Student: The target is a helix-turn-helix protein from Nocardia.

Target sequence: MTDDEPTTPATAVHHDQRRDVLTPARLVDKHGEYGQYGFTLGTLAYWRHIGYGPASFTLGRRVFYRRTDVEKWITEQEERTRRGGTAAA

Starting antibody Fv, with VH and VL each numbered sequentially: VH: EVQLVQSGAEVKKPGESLKISCKGSGYTFTDYAIGWVRQMPGKGLEWMGIILPRDSPPRYSPSFQGQVTISADKSITTAYLQWSSLKASDTAMYYCARAVFDERGNTMDLWGQGTLVTVSS VL: DIVMTQTPLSSPVTLGQPASISCRSSQSLVNSQGVNQLSWLQQRPGQPPRLLIYEASTRASGVPDRFSGSGAGTDFTLKISRVEAEDVGVYYCMQIMQLPKTFGGGTKVEIK

A model of the two together, with the target as the first chain:
């Protein structure tokens, strides 16, 4: 009998997300954890310029995002644009 | 060839609606923003607004907010500028221009040929 | 809004002589990357604008080396080392530091 690895979304969330600071390069990496969203460096730069998209900050000349701000923005877009799949039964 | 081709000249009357177009070709349309610029007869350039055709919201100069609508249809690589009710003061040349954004900043590096709009009674 | 002030309004130049155009912004155009967000455009008679210089001093592709840009922060200069007949037109500086994007009033270069 093999032990299943525990599902740890909540535990992993507490540990990794609190400390993660992401670069634009990490967000656009098509093989990375946000690759399915199709972000590009140009799109992120444009969004920062127009005041749209995930919140960002700079240290010196480098741009960073907090993982929690990226996740918040994605969740807000999902909630704002949701259609179907939630009929009251 | 990388280019922006705008729709032809328009002669309209005050109160009529109008939608002019800017078709990008020879590049990945959704990777670049499109800006619109007005040039009134004998005058300088005025920035009207900008859109990135990746379902991002448009942004307008305060002088043009509520006066025009900027939109894009990425399936036909075309950006639009439209008026619901033209005024004689809308008589001008209208340019679209492609904007490149990267970590260094942005540049408007490719310009359409212009669309002359004449609004007179 | 960032106000762009361009001088002179008109620059009549003898063919083969230099021309110099000044552009001043009401705020610094240096972004967080240390790059000046200032472009120069050329508009020949009857033609659309054309990008000449970006990032204050970098020539766009296909632009002859007689065009050069200099300056930083709030003060910028476009120079044409030897004006040719095809250089006749109106030149604009444009700030791309923030929205709304704004232009200088233009400088007409003409042969006298």
């Amino acid at each position: 009998m093999t032990d299943d690895e525990p599902t740890t979304p909540a535990t992993a969330v507490h540990h990794d997300q609190r400390r993660d600071v992401l670069t634009p390069a990490r967000l656009v990496d098509k093989h990375g954890e946000y690759g399915q969203y199709g972000f590009t460096l140009g799109t992120l730069a444009y969004w920062r310029h127009i005041g749209y998209g995930p919140a960002s900050f700079t240290l010196g000349r480098r741009v960073f995002y907090r993982r929690t701000d990226v996740e918040k923005w994605i969740t807000e877009q999902e909630e704002r644009t949701r259609r179907g799949g939630t009929a009251a039964a | 060839e990388v280019q922006l081709v705008q729709s032809g000249a328009e002669v309209k009357k005050p109160g009529e609606s109008l939608k002019i177009s800017c078709k990008g070709s020879g590049y990945t349309f959704t990777d670049y923003a499109i800006g619109w610029v007005r040039q009134m007869p004998g005058k300088g350039l005025e920035w009207m607004g900008i859109i990135l055709p990746r379902d991002s919201p448009p942004r307008y100069s305060p002088s043009f907010q509520g006066q025009v609508t900027i939109s894009a249809d990425k399936s036909i690589t075309t950006a639009y500028l439209q008026w619901s009710s033209l005024k004689a003061s809308d008589t001008a040349m209208y340019y679209c221009a492609r904007a490149v954004f990267d970590e260094r900043g942005n540049t408007m590096d490719l310009w359409g040929q212009g669309t002359l709009v004449t609004v007179s009674s | 809004d960032i106000v762009m002030t361009q001088t002179p309004l008109s620059s009549p130049v003898t063919l083969g002589q230099p021309a110099s155009i000044s552009c001043r912004s009401s705020q610094s155009l240096v972004n967080s990357q240390g790059v000046n967000q200032l472009s120069w455009l050329q508009q020949r008679p009857g033609q659309p604008p054309r990008l000449l210089i970006y990032e204050a001093s970098t020539r766009a592709s296909g632009v002859p080396d007689r065009f050069s840009g200099s300056g930083a922060g709030t003060d910028f200069t476009l120079k044409i080392s030897r004006v040719e007949a095809e250089d006749v037109g109106v030149y604009y500086c444009m700030q791309i530091m923030q929205l709304p994007k704004t232009f200088g009033g233009g400088t007409k270069v003409e042969i006298k």

Tutor: Every structure and effect on binding here is a computed estimate, not a measurement.

Student: What does VL I96→T + VL M97→V do?

Tutor: Both original residues sit in CDR-L3 and only graze target H49. The variant is predicted to bind far better and becomes the current lead. The replacements also just graze H49, and VL K101 loses its hydrogen bond to it, so the contacts do not explain the gain.

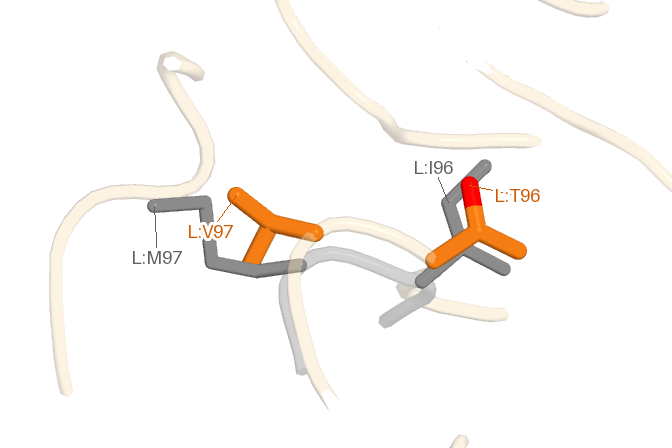
VL I96→T + VL M97→V, with old side chains gray and new ones orange; target residues, blue in close-ups, are too distant to appear. The close-ups each come from a single predicted structure, whose polar contacts are dashed; the discussion ignores those that don't recur across predictions.

Student: And VH I50→F + VL-unchanged VH L52→E, in CDR-H2?

Tutor: Both rest against target Y46, and VH L52 also meets target T43 and forms a backbone hydrogen bond with Y46. The calculation strongly disfavors the pair. No reliable pose emerges, but extra bulk and a charge may be hard to fit beside that tyrosine.

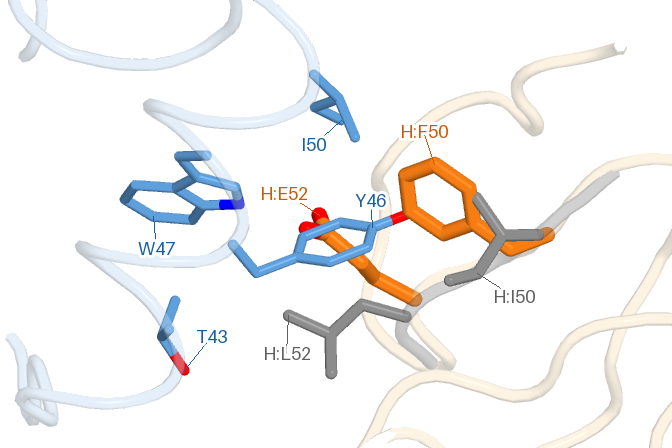
VH I50→F + VH L52→E laid onto the earlier pose, with target T43, Y46, W47 and I50.

Student: What about VH I51→M + VL T96→N?

Tutor: VH I51 lightly touches target Y46, as VL T96 does target H49. This trial is predicted to be neutral, so the current lead stays. Both contacts remain faint, suggesting tolerant positions, though VH R54 stops packing against target T43.

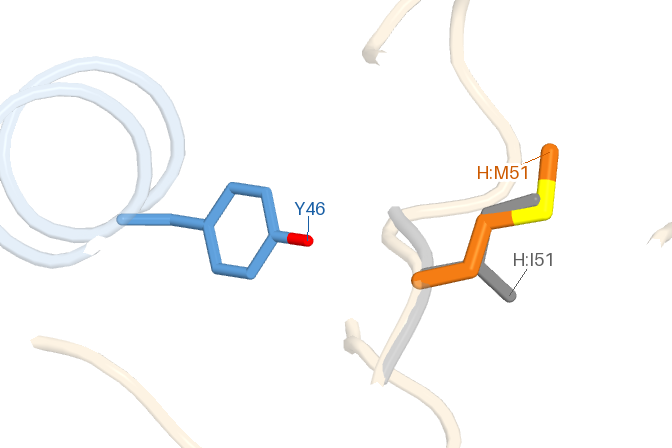
VH I51→M beside target Y46.

Student: How does VH R59→Y + VH F101→V fare?

Tutor: VH R59 lies against target I50 and hydrogen-bonds to its backbone, while VH F101, in CDR-H3, covers target A45, Y46 and H49. The variant is far inferior by the score. Tyrosine keeps the packing without the bond, and valine reaches only Y46. VH N106 gains a hydrogen bond to H49, but VH R54 loses contacts with target G38 and T43. Reduced coverage of the helix and the lost bonds may all contribute.

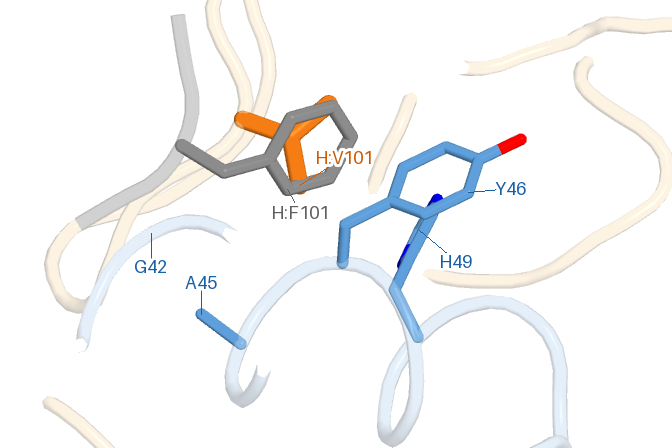
VH F101→V with target G42, A45, Y46 and H49.

Student: What happens with VH L52→S + VL S32→K?

Tutor: The leucine spans target T43 and Y46, and the CDR-L1 serine skims target G60 and R61. This design is predicted to bind worse. VH S52 keeps the Y46 contacts but loses T43, and VL K32 merely brushes target T58, G60 and R61. Hydrogen bonds from VH R54 to target G38 and VH S56 to target W47 disappear, although S56 now meets target Y52. A looser CDR-H2 fit is possible, but neither mutation is isolated.

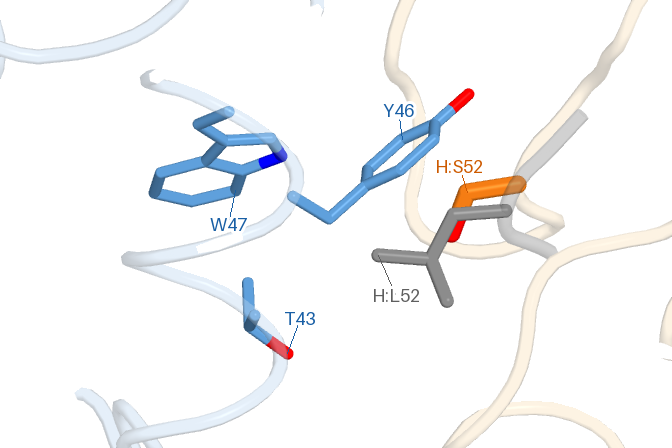
VH L52→S with target T43, Y46 and W47.

Student: And VH P57→I + VH P58→S?

Tutor: In CDR-H2, P57 leans on target Y52, while P58 has no consistent contact. The calculation favors this pair, which joins the current lead. VH I57 packs against target I50 and Y52 and makes a backbone hydrogen bond to target Y46, which VH S58 grazes. VH D55 takes over from VH S56 in bonding to target W47, and VH R54 loses its bond to target G38 and its packing on target T43. Proline has no backbone NH, so replacing it may supply a useful donor as well as reshape the loop.

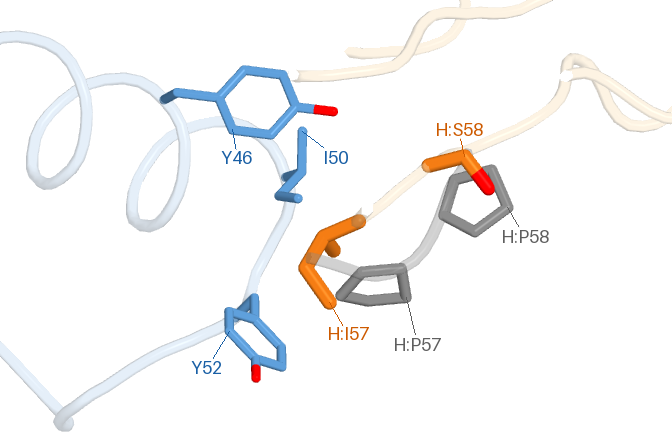
VH P57→I + VH P58→S with target Y46, I50 and Y52.

Student: What comes of VL V97→Y + VL L99→Q?

Tutor: VL V97 hardly reaches target H49, whereas VL L99 sits against target H49 and I50. The change is predicted to be deleterious. Tyrosine stays marginal, and glutamine packs and hydrogen-bonds with H49 but gives up I50. That lost hydrophobic contact may outweigh new packing by VH D55 on target W47 and VL Q33 on target R61.

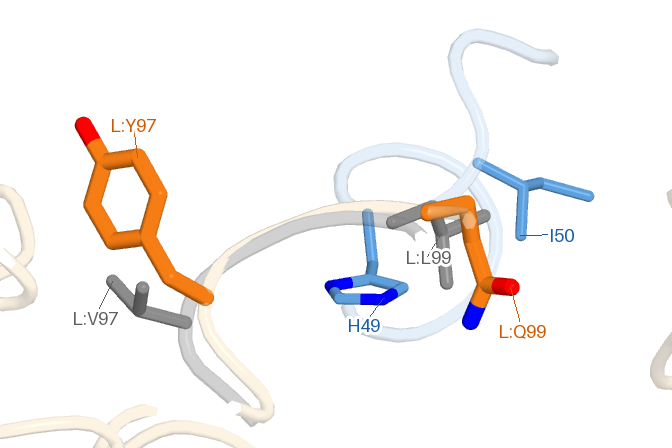
VL V97→Y + VL L99→Q with target H49 and I50.

Student: How about VH R54→M + VH F101→H?

Tutor: The arginine hydrogen-bonds to target T43, and the phenylalanine covers target A45, Y46 and H49. The variant is predicted to bind far worse. Methionine finds no lasting contact, and histidine meets target G42 and Y46. The pose shifts: VH I50 and L52 lose contacts around Y46 and settle against target I50, while VH D55 bonds to target Y52. The more polar ring may seat poorly on the helix, though either mutation could contribute.

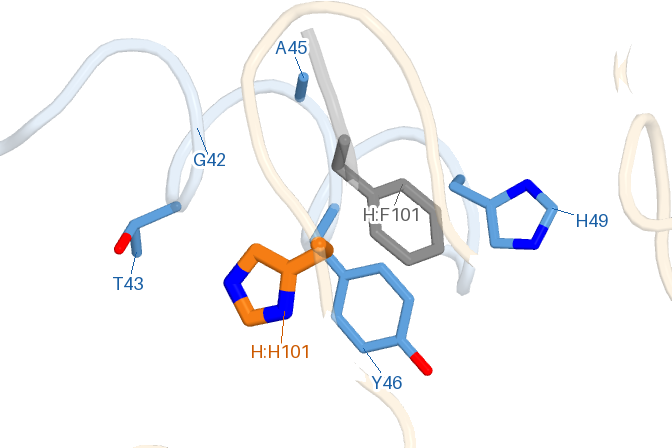
VH F101→H with target G42, T43, A45, Y46 and H49.

Student: What does VH I50→V + VH N106→K give?

Tutor: VH I50 presses on target Y46, and VH N106, in CDR-H3, skims target H49. By the score, the result is far inferior. The model cannot place it confidently, so a gap beside Y46 or a poorly accommodated lysine is only a guess.

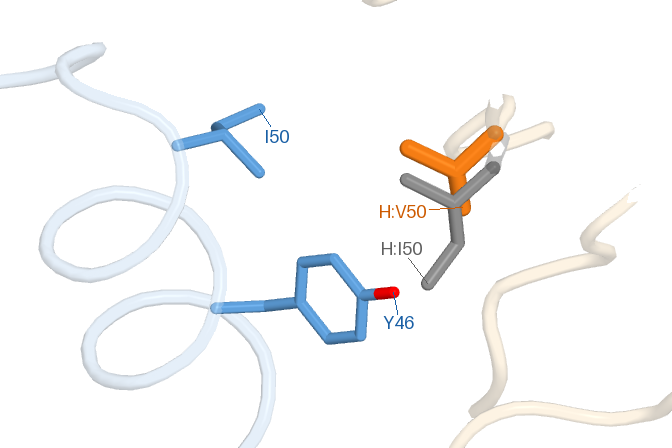
VH I50→V with target Y46 and I50.

Student: And VH I57→W + VH E103→M?

Tutor: VH I57 engages target Y46, I50 and Y52, while VH E103, in CDR-H3, forms a salt bridge with target R48. These mutations are predicted to be highly deleterious together. There is no trustworthy pose to inspect, but methionine cannot form that bridge, and tryptophan may be too large for its site.

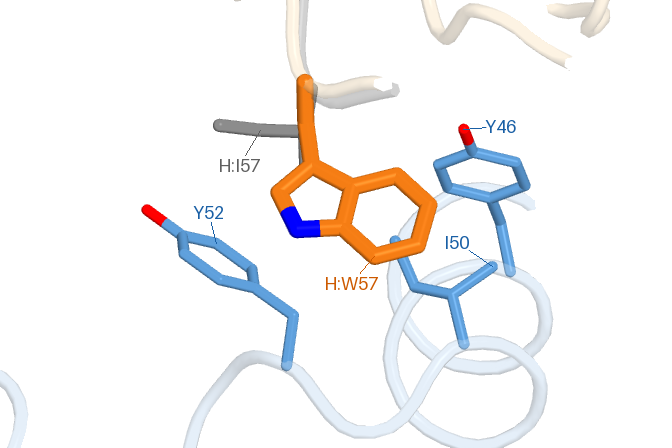
VH I57→W laid onto the earlier pose, with target Y46, I50 and Y52.

Student: What about VH R59→D + VL K101→R?

Tutor: VH R59 holds target I50 through packing and a bond to its backbone. In the current lead, VL K101 both packs and hydrogen-bonds with target H49. The pair is disfavored by the calculation. Aspartate keeps only the packing, and the new arginine scarcely meets H49. The missing bonds probably cost more than VH D55 gains by packing against target W47.

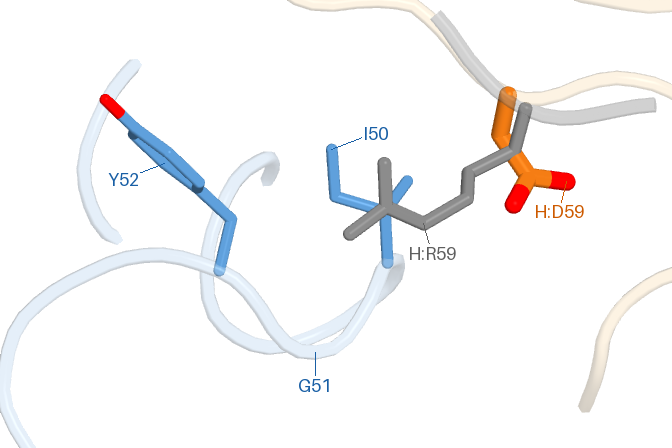
VH R59→D with target I50, G51 and Y52.

Student: How does VH L52→A + VL G34→W compare?

Tutor: The leucine contacts target T43 and Y46, and the CDR-L1 glycine grazes target R61. The variant is predicted to bind about as well as the current lead and is not kept. Alanine retains the Y46 contacts but loses T43. Tryptophan lies against target G60 and R61, while VL Q33 loses its bond to the R61 backbone. Gains and losses may cancel, or the leucine's bulk may be dispensable.

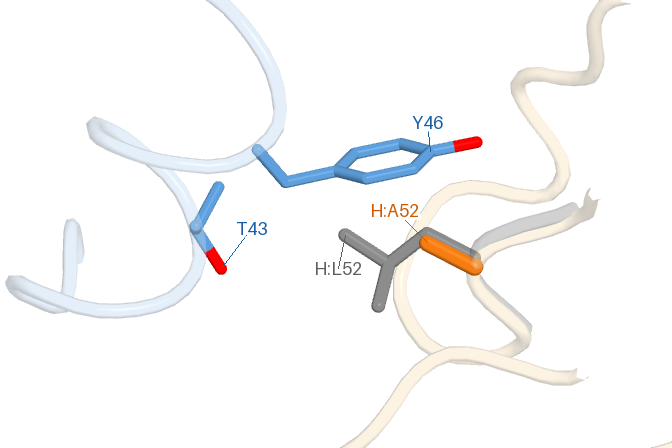
VH L52→A with target T43 and Y46.

Student: And VH R59→Y + VL V97→T?

Tutor: The arginine packs against target I50 and bonds to its backbone, and the valine brushes target H49. This design is inferior by the score. Threonine remains peripheral, while tyrosine again packs without the bond. VH I57 also loses target I50, though VH D55 gains packing on target W47. Every replacement of VH R59 drops that bond, which suggests it matters, although each comes with another mutation.

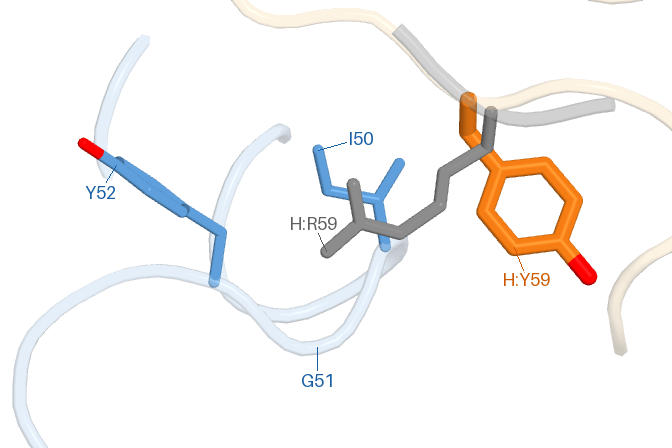
VH R59→Y with target I50, G51 and Y52.

Student: What happens with VH R54→D + VL K101→Y?

Tutor: VH R54 hydrogen-bonds to target T43, and VL K101 bonds and packs with target H49. The calculation has no clear preference, so the current lead stands. Aspartate only skims T43, but tyrosine preserves both interactions with H49. Keeping those may matter more than keeping either positive charge.

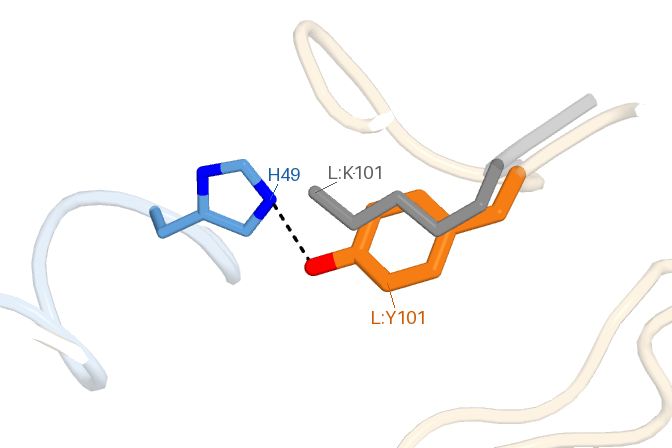
VL K101→Y beside target H49.

Student: What does VH S58→I + VL S32→N do?

Tutor: Both serines make glancing contacts, VH S58 with target Y46 and VL S32 with target T58, G60 and R61. The pair is predicted to be neutral and is not carried forward. Isoleucine still just grazes Y46, and asparagine packs against T58, apparently to little net effect.

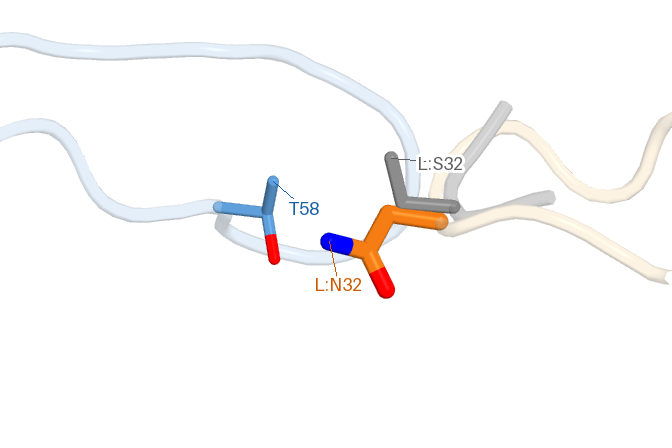
VL S32→N beside target T58.

Student: And VH D102→T + VL S32→K?

Tutor: VH D102, in CDR-H3, brushes target A45, and VL S32 skims target T58, G60 and R61. This variant is predicted to bind better and becomes the current lead. Threonine stays marginal, while lysine lies against the strand residue T58. Its long side chain may add useful contact, but it also appears in the disfavored pair with VH L52→S, so the surroundings or removal of the aspartate may matter too.

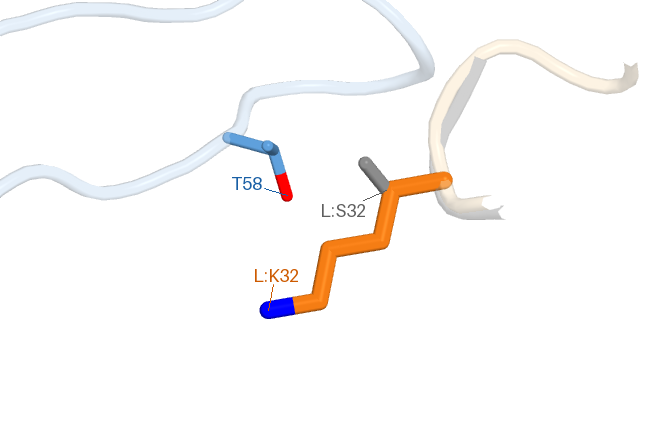
VL S32→K beside target T58.

Student: Which design is best overall?

Tutor: That one, which carries VH P57→I + VH P58→S + VH D102→T + VL S32→K + VL I96→T + VL M97→V. It is predicted to bind far better than the start, with a confidently modelled interface.

Final sequence: VH: EVQLVQSGAEVKKPGESLKISCKGSGYTFTDYAIGWVRQMPGKGLEWMGIILPRDSISRYSPSFQGQVTISADKSITTAYLQWSSLKASDTAMYYCARAVFTERGNTMDLWGQGTLVTVSS VL: DIVMTQTPLSSPVTLGQPASISCRSSQSLVNKQGVNQLSWLQQRPGQPPRLLIYEASTRASGVPDRFSGSGAGTDFTLKISRVEAEDVGVYYCMQTVQLPKTFGGGTKVEIK

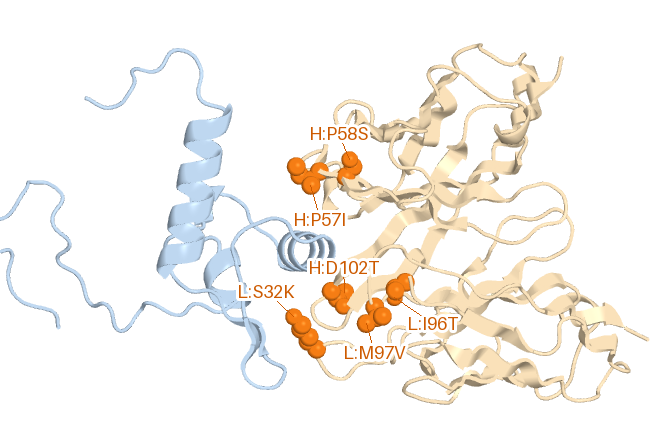
The final complex, with the target pale blue, the binder pale orange and side chains that differ from the start as orange spheres.

Student: So what does this target want from a binder?

Tutor: The predictions favor hydrophobic cover for the target helix bearing Y46, H49 and I50. VH A33, I50 and L52 gather around Y46, VH F101 lays an aromatic ring along the helix, and the aliphatic VH I57 and VL L99 meet target I50.

They also favor polar partners around that patch: VH R59 for the backbone of target I50, acidic VH E103 for target R48, VH D55 for target W47, and lysine or tyrosine at VL 101 for target H49. At the edges, the favored pairs are VL T96 with V97, and VH T102 with VL K32.

Because the mutations come in pairs, the cautions are tentative. The predictions argue against resizing VH I50, putting a charge at VH 52 or 106, placing a bulky ring at VH 57, shrinking VH F101, making it or VL L99 more polar, and giving up the bonds of VH R59 or E103.